# A minibinder at the surface of a LytR C-terminal domain

The target is a LytR C-terminal domain-containing protein from an unclassified Frankia.

Target sequence: TTPPAERPASPTPVPPPAPRSQRPTVTAPVVVLNNSRVSGLAEVAAGQVEAAGFPVERTGNFQSVYNVPVSTVFYDDDDAAAAQALKDAVPGIEKIVPRSQTRIVSTDTLILVITRDFPADPEK

Starting binder: QNYLLEGKEESLEEDLKVFKEQVEELRNAPDGPFSYIIIYDEGLSLEEKKESIIERLEFMLEDNEKIMSKKQKKRAKEYIKEVKAIQ

Predicted complex (target, then binder):
């Protein structure tokens, strides 16, 4: 004779204890450009970038009369944390530089320009 | 000026003019800043600046072999030679 009461549910269920997190930190898509005469170096670097948990949007060749002399990540200001994380995760990245301090014409999130000194095989 | 990172500059002739300017800047001030590095003159050594110009010219020669004229190739190779001579 007592109808069941319908109440807004309290958030009663406790989620199970989480396993140790395996979530990557902040990441963003990466474009990898080869600024060297070493064929395939951007693909090697892309493999390392992907192993670090960053998606690689594409690889290509750096083509400019202006130079980038060390391996550098160029980033939009909103992606500074992702750029730092990428530098920390991939040996051989020497600098991160906000694109707002440059005249780079690009809307990609992270642009990694690789120079010939990039360690393609750090065991050697 | 806007930096295109994946496309070619406007024309080979304009690119060769910029390379001539790079050689002259380096010849005139071997220890000075170098204006042809995207963001921050990073205090590059003379040798690093020379390598930058030479590498860019060699990339141009390789990438544009089929479309560069003999005169243009000769100019690029002469600029490489001039850069190598800077002390």

Every structure and outcome here reflects a computational model's view of the interface, and none is a laboratory measurement.

## The binder's loops

The first step swaps I to S at position 37, a binder loop residue that rests against target P69. Carrying this swap, the binder is predicted to bind more weakly than the starting design, which remains the working design. The model cannot place the variant with confidence. Serine is small and polar, so it probably offers too little nonpolar surface to the proline ring.

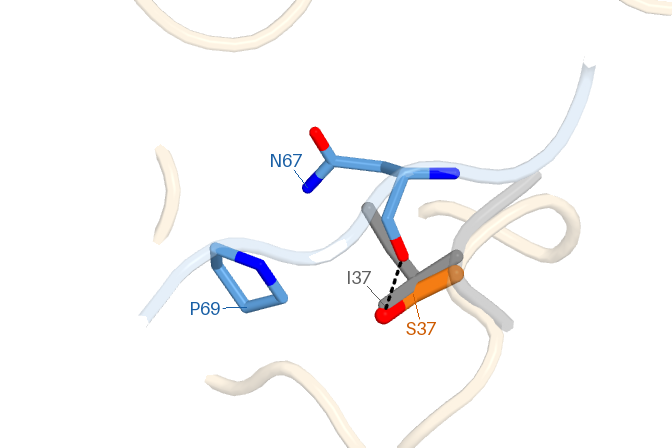
I to S at binder position 37 beside target N67 and P69, with the old side chain gray, the new one orange and target residues blue. Dashes in these pictures mark polar contacts in a single prediction; a bond that most other predictions lack is treated as absent in the text.

Next comes K to R at position 8, where the loop lysine only grazes target Q63. Predicted binding goes up, and the variant becomes the working design. The arginine has no lasting contact with the target, and binder I38 loses touch with target F62, so the contacts do not explain the gain.

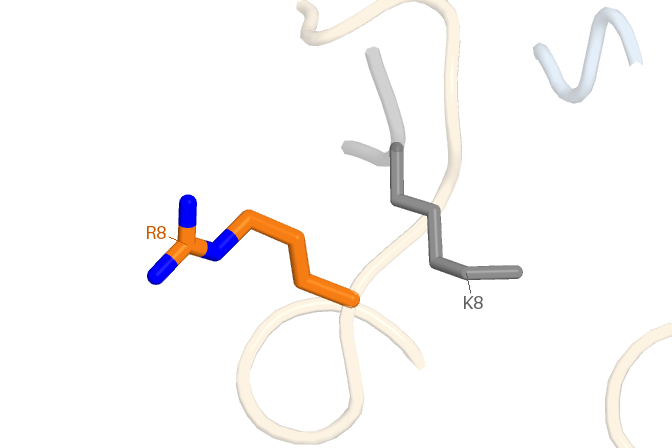
K to R at binder position 8, with no target residue near enough to draw.

The following step pairs E to R at position 6 with Y to F at position 40. Binder E6 lies against target L33 and forms a salt bridge with target R58, though it is also near the like-charged D108; binder Y40 touches target V97. With both swaps made, the binder is expected to bind far worse, and neither is kept. Both new residues lack steady contacts, and binder N2 and Y3 lose some of theirs. Placing a positive charge near target R58 is a plausible cause, but the swaps are not separated.

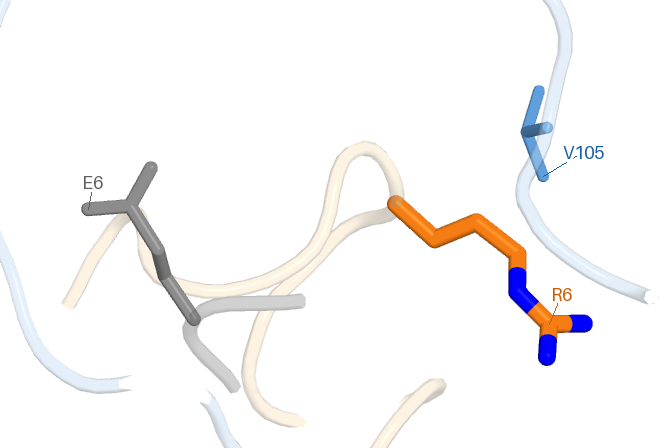
E to R at binder position 6, shown with target V105.

Another step combines Y to F at position 3 with I to D at position 37. Binder Y3 leans on target Y66 and R103 and makes backbone hydrogen bonds with target R103 and V105, while binder I37 touches target N67 and P69. Against the working design, the variant ranks far lower for predicted binding and is dropped. F3 retains only the Y66 contact, and D37 just brushes N67. Like serine, aspartate seems a poor partner for P69, although the loosened N-terminal loop may contribute too.

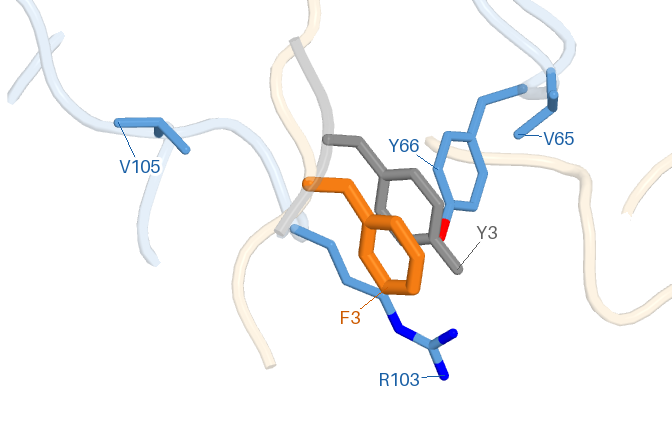
Y to F at binder position 3, with target V65, Y66, R103 and V105.

The next swaps are F to Y at position 34 and Y to Q at position 40. Binder F34 has no persistent target contact, and Y40 lies against target V97. Carrying both, the binder forms a stronger predicted interaction, and this becomes the working design. Neither new side chain holds a contact, so the gain has no visible cause and cannot be assigned to either swap. The contact between Y40 and V97 appears dispensable.

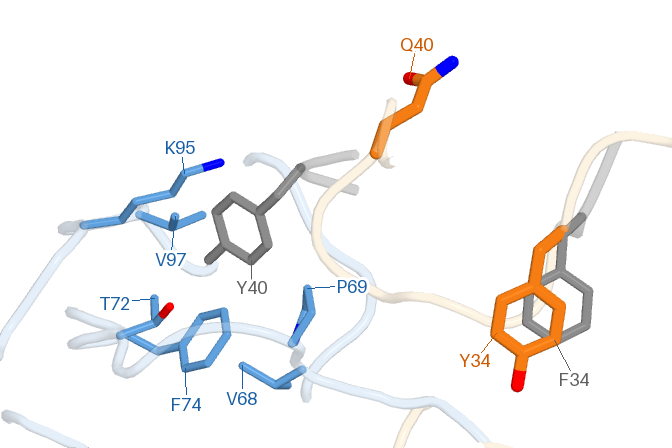
F to Y at binder position 34 and Y to Q at 40, with target V68, P69, T72, F74, K95 and V97.

Y to F at position 3 is then paired with E to R at position 6. The tyrosine lies along target Y66, R103 and I104 with its backbone hydrogen bonds in place, and the glutamate meets target L33 and R58. Predicted binding falls sharply, so the working design stands. No reliable binding arrangement emerges. Each swap has already appeared in a much weaker pair, which casts suspicion on both without isolating either.

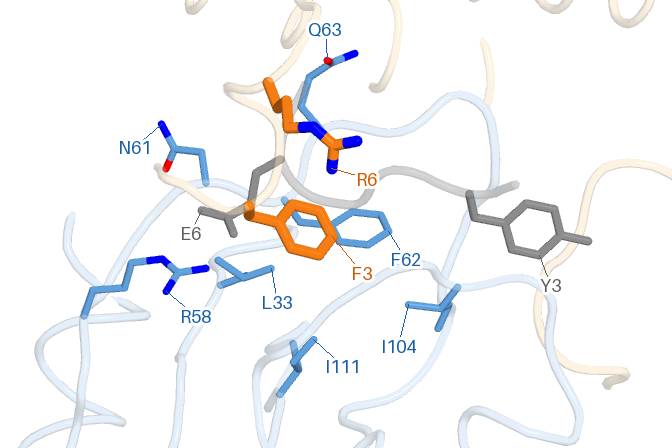
Y to F at binder position 3 and E to R at 6, with target residues including L33, R58, F62 and I104.

## The helices and the N-terminal loop

One step swaps N to P at position 2, a loop residue touching target V105, and F to K at position 19, a helix 1 residue resting on target V65. If both are made, the model expects much poorer binding, and they are set aside. P2 still touches V105, while K19 reaches V65 and hydrogen bonds to its backbone. Farther off, binder E58 loses its salt bridge with target R37. A charged lysine may suit the valine less well than a phenyl ring, or proline may constrain the loop.

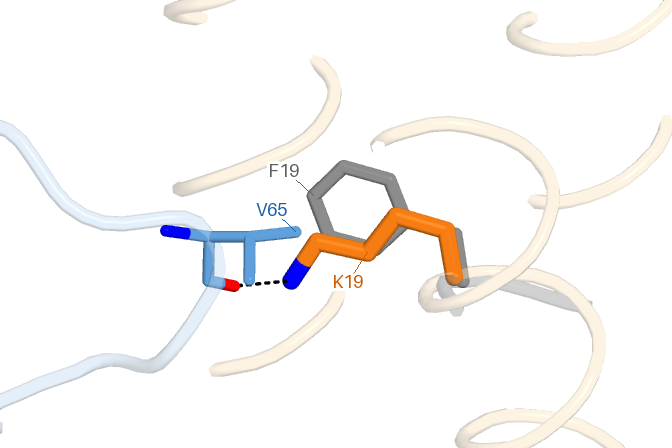
F to K at binder position 19, beside target V65.

Helix 2 receives E to P at position 55 and M to E at position 60. Binder E55 forms a salt bridge with target R37, whereas M60 hardly reaches target Q63. The variant ranks far below the working design in predicted binding and is discarded. Its placement on the target is uncertain. Proline removes a charge partner for R37 and tends to break helices, though the new charge at 60 could also be responsible.

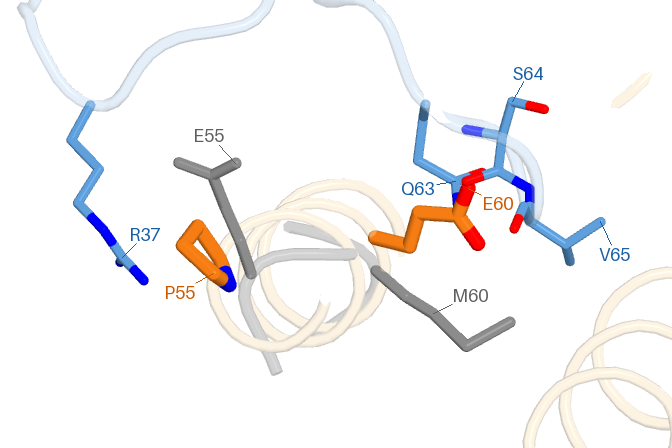
E to P at binder position 55 and M to E at 60, with target R37, Q63, S64 and V65.

Back in the N-terminal loop, L to D at position 4 replaces a residue that only skims target Q63 and S64. With this swap, the modelled interaction is far weaker, and leucine stays. The aspartate makes no regular target contact. So little is lost that the contacts cannot account for the drop; perhaps leucine helps shape the loop.

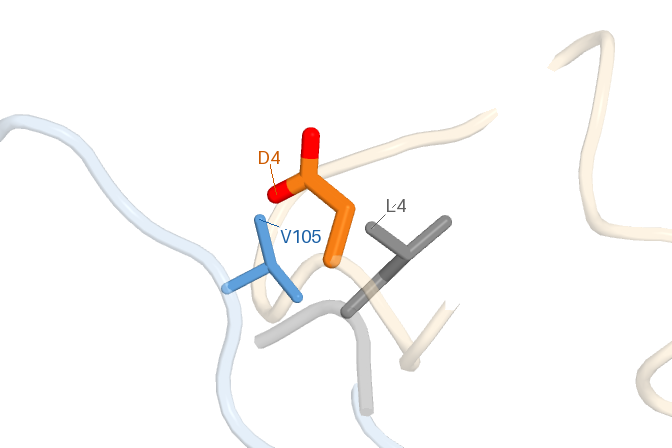
L to D at binder position 4, shown with target V105.

## Around the target's aromatic residues

I to L at position 38 alters a binder loop residue that sits against target Y66, V68, F74 and T102 and shares a backbone hydrogen bond with target N67. Predicted binding rises, and the swap joins the working design. Leucine preserves that bond and the contacts with Y66, V68 and F74, but reaches I104 in place of T102. Branching farther from the backbone may fit this nonpolar patch better, even though binder Y3 gives up a backbone hydrogen bond to target V105.

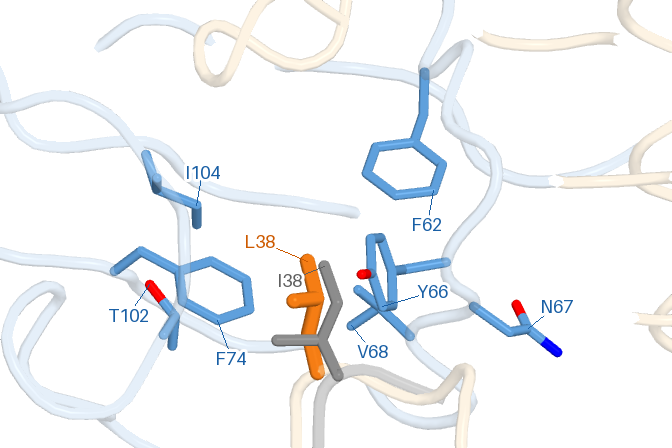
I to L at binder position 38, among target F62, Y66, N67, V68, F74, T102 and I104.

The next step is Y to P at position 3, where the tyrosine now rests only on target V105. If this swap is made, the binder is predicted to bind far worse, so it is not adopted. Proline just grazes target Q63, binder L5 leaves target F62 and I104, and binder E6 leaves target L33. This change alone appears to dislodge the neighboring loop, perhaps because proline restricts the backbone.

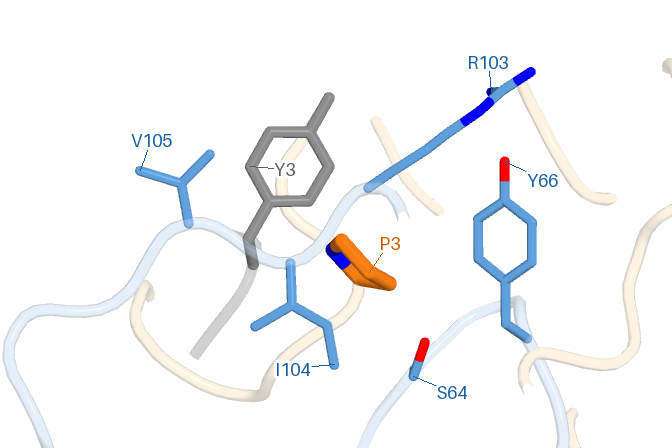
Y to P at binder position 3, with target S64, Y66, R103, I104 and V105.

L to A at position 5 shortens a side chain that nestles against target F62 and I104, on a residue whose backbone hydrogen bonds to target Q63. Compared with the working design, the variant ranks much lower for predicted binding and is left behind. Alanine keeps none of these contacts and only brushes target N61, while binder E6 again loses target L33. Leucine's bulk probably anchors the loop.

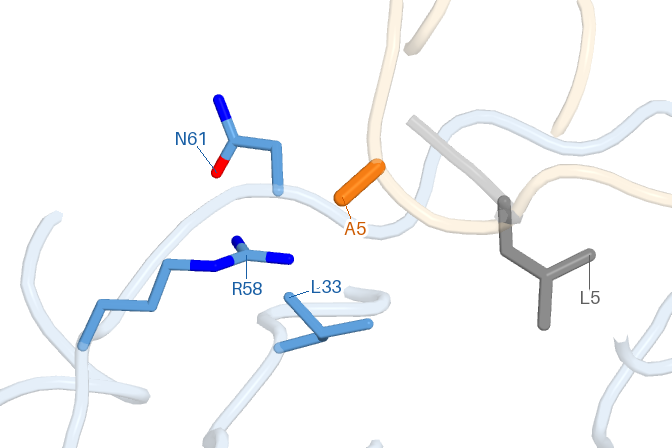
L to A at binder position 5, with target L33, R58 and N61.

## The polar face of helix 2

D to K at position 63 reverses the charge of a binder residue that touches and hydrogen bonds to target N61. Carrying lysine, the binder has a weaker predicted interaction, and aspartate is retained. The lysine lies against target Q63 instead, and binder R56 loses its hydrogen bond to target N35. A short hydrogen bond acceptor seems better matched to N61 than a long donor.

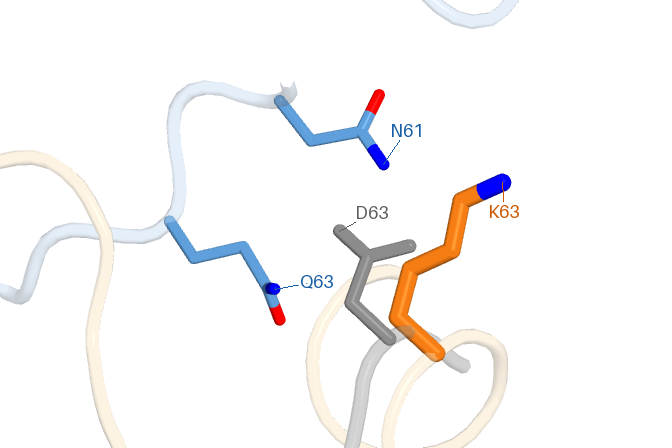
D to K at binder position 63, with target N61 and Q63.

E to A at position 58 replaces a binder glutamate that forms a salt bridge with target R37. Computed binding goes down, leaving the working design unchanged. Alanine scarcely reaches the arginine, and the missing charge pair is the likely cost.

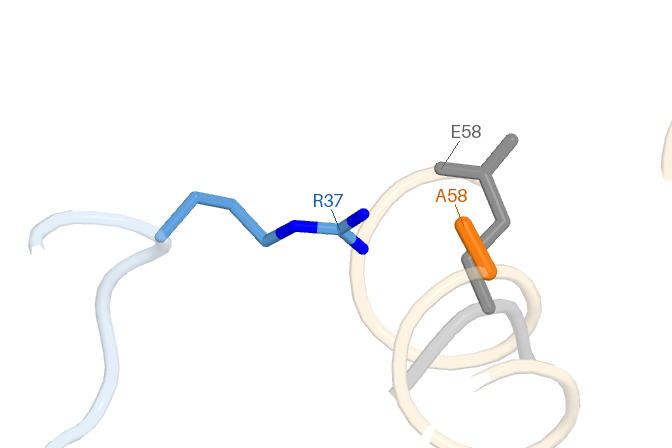
E to A at binder position 58, beside target R37.

## The N-terminal loop and helix 1

This step joins Y to L at position 3 with V to Y at position 18. Binder Y3 touches target V105, and binder V18, in helix 1, touches target V65. With the two together, far worse binding is expected, and neither is carried forward. L3 lies against target Y66, R103 and I104, and Y18 still meets V65, so the contacts give no clear explanation. The larger ring at 18 could crowd the interface, but every variant lacking Y3 has also fared poorly in the predictions.

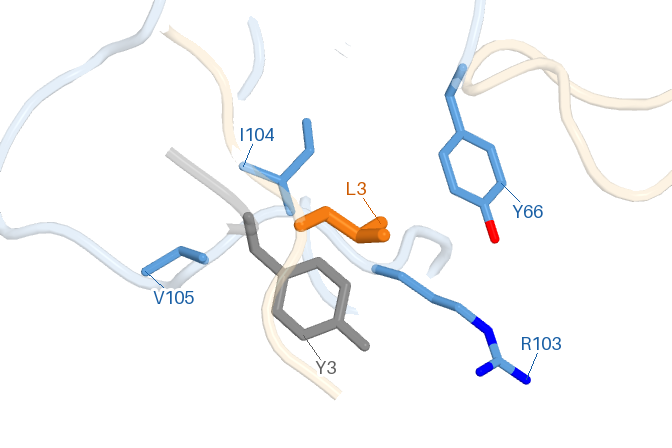
Y to L at binder position 3, with target Y66, R103, I104 and V105.

E to F at position 6 replaces the glutamate that lies on target L33 and pairs with target R58. The variant ranks far beneath the working design for predicted binding and is not kept. Phenylalanine touches R58 but cannot form the salt bridge, and binder L5 loses its backbone hydrogen bond to target Q63. Together with the arginine variants, this suggests that position 6 needs a negative charge.

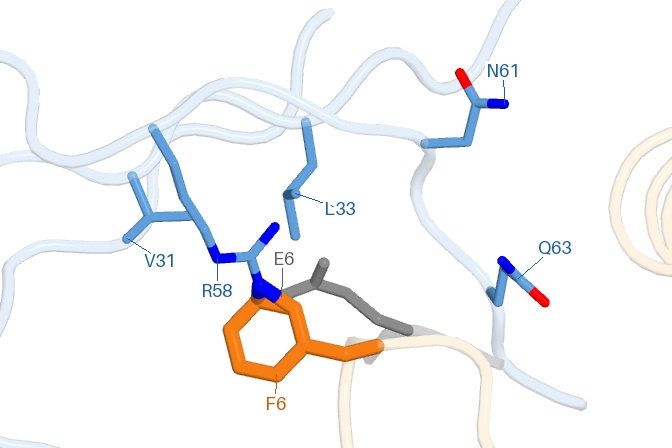
E to F at binder position 6, with target V31, L33, R58, N61 and Q63.

## The assembled interface

The best design carries K to R at position 8, F to Y at 34, I to L at 38 and Y to Q at 40. Its predicted binding is far better than that of the starting binder, and the model is confident in its interface.

Final binder: QNYLLEGREESLEEDLKVFKEQVEELRNAPDGPYSYILIQDEGLSLEEKKESIIERLEFMLEDNEKIMSKKQKKRAKEYIKEVKAIQ

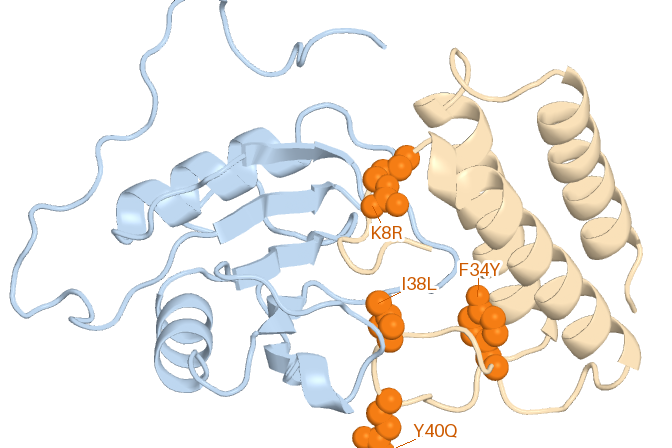
The final complex, with the target pale blue, the binder pale orange and side chains that differ from the start as orange spheres.

## What the target asks of a binder

The predictions favor nonpolar anchors in the binder's loops: leucine at 5 against target F62 and I104, isoleucine at 37 against target P69, and leucine at 38 against target Y66, V68, F74 and I104. Backbone hydrogen bonds tie binder L5 to target Q63, and binder Y36 and L38 to target N67. Binder V18 and F19 cover target V65, though their replacements are tested only alongside other swaps.

Around these anchors, the predictions favor acidic side chains: binder E6 for target R58, binder E58 for target R37, and binder D63 for target N61. They also support keeping binder Y3 and L4, despite their sparse contacts. The changes they disfavor are shrinking the anchors or making them polar, removing or reversing those negative charges, and introducing proline at position 3 or aspartate at position 4.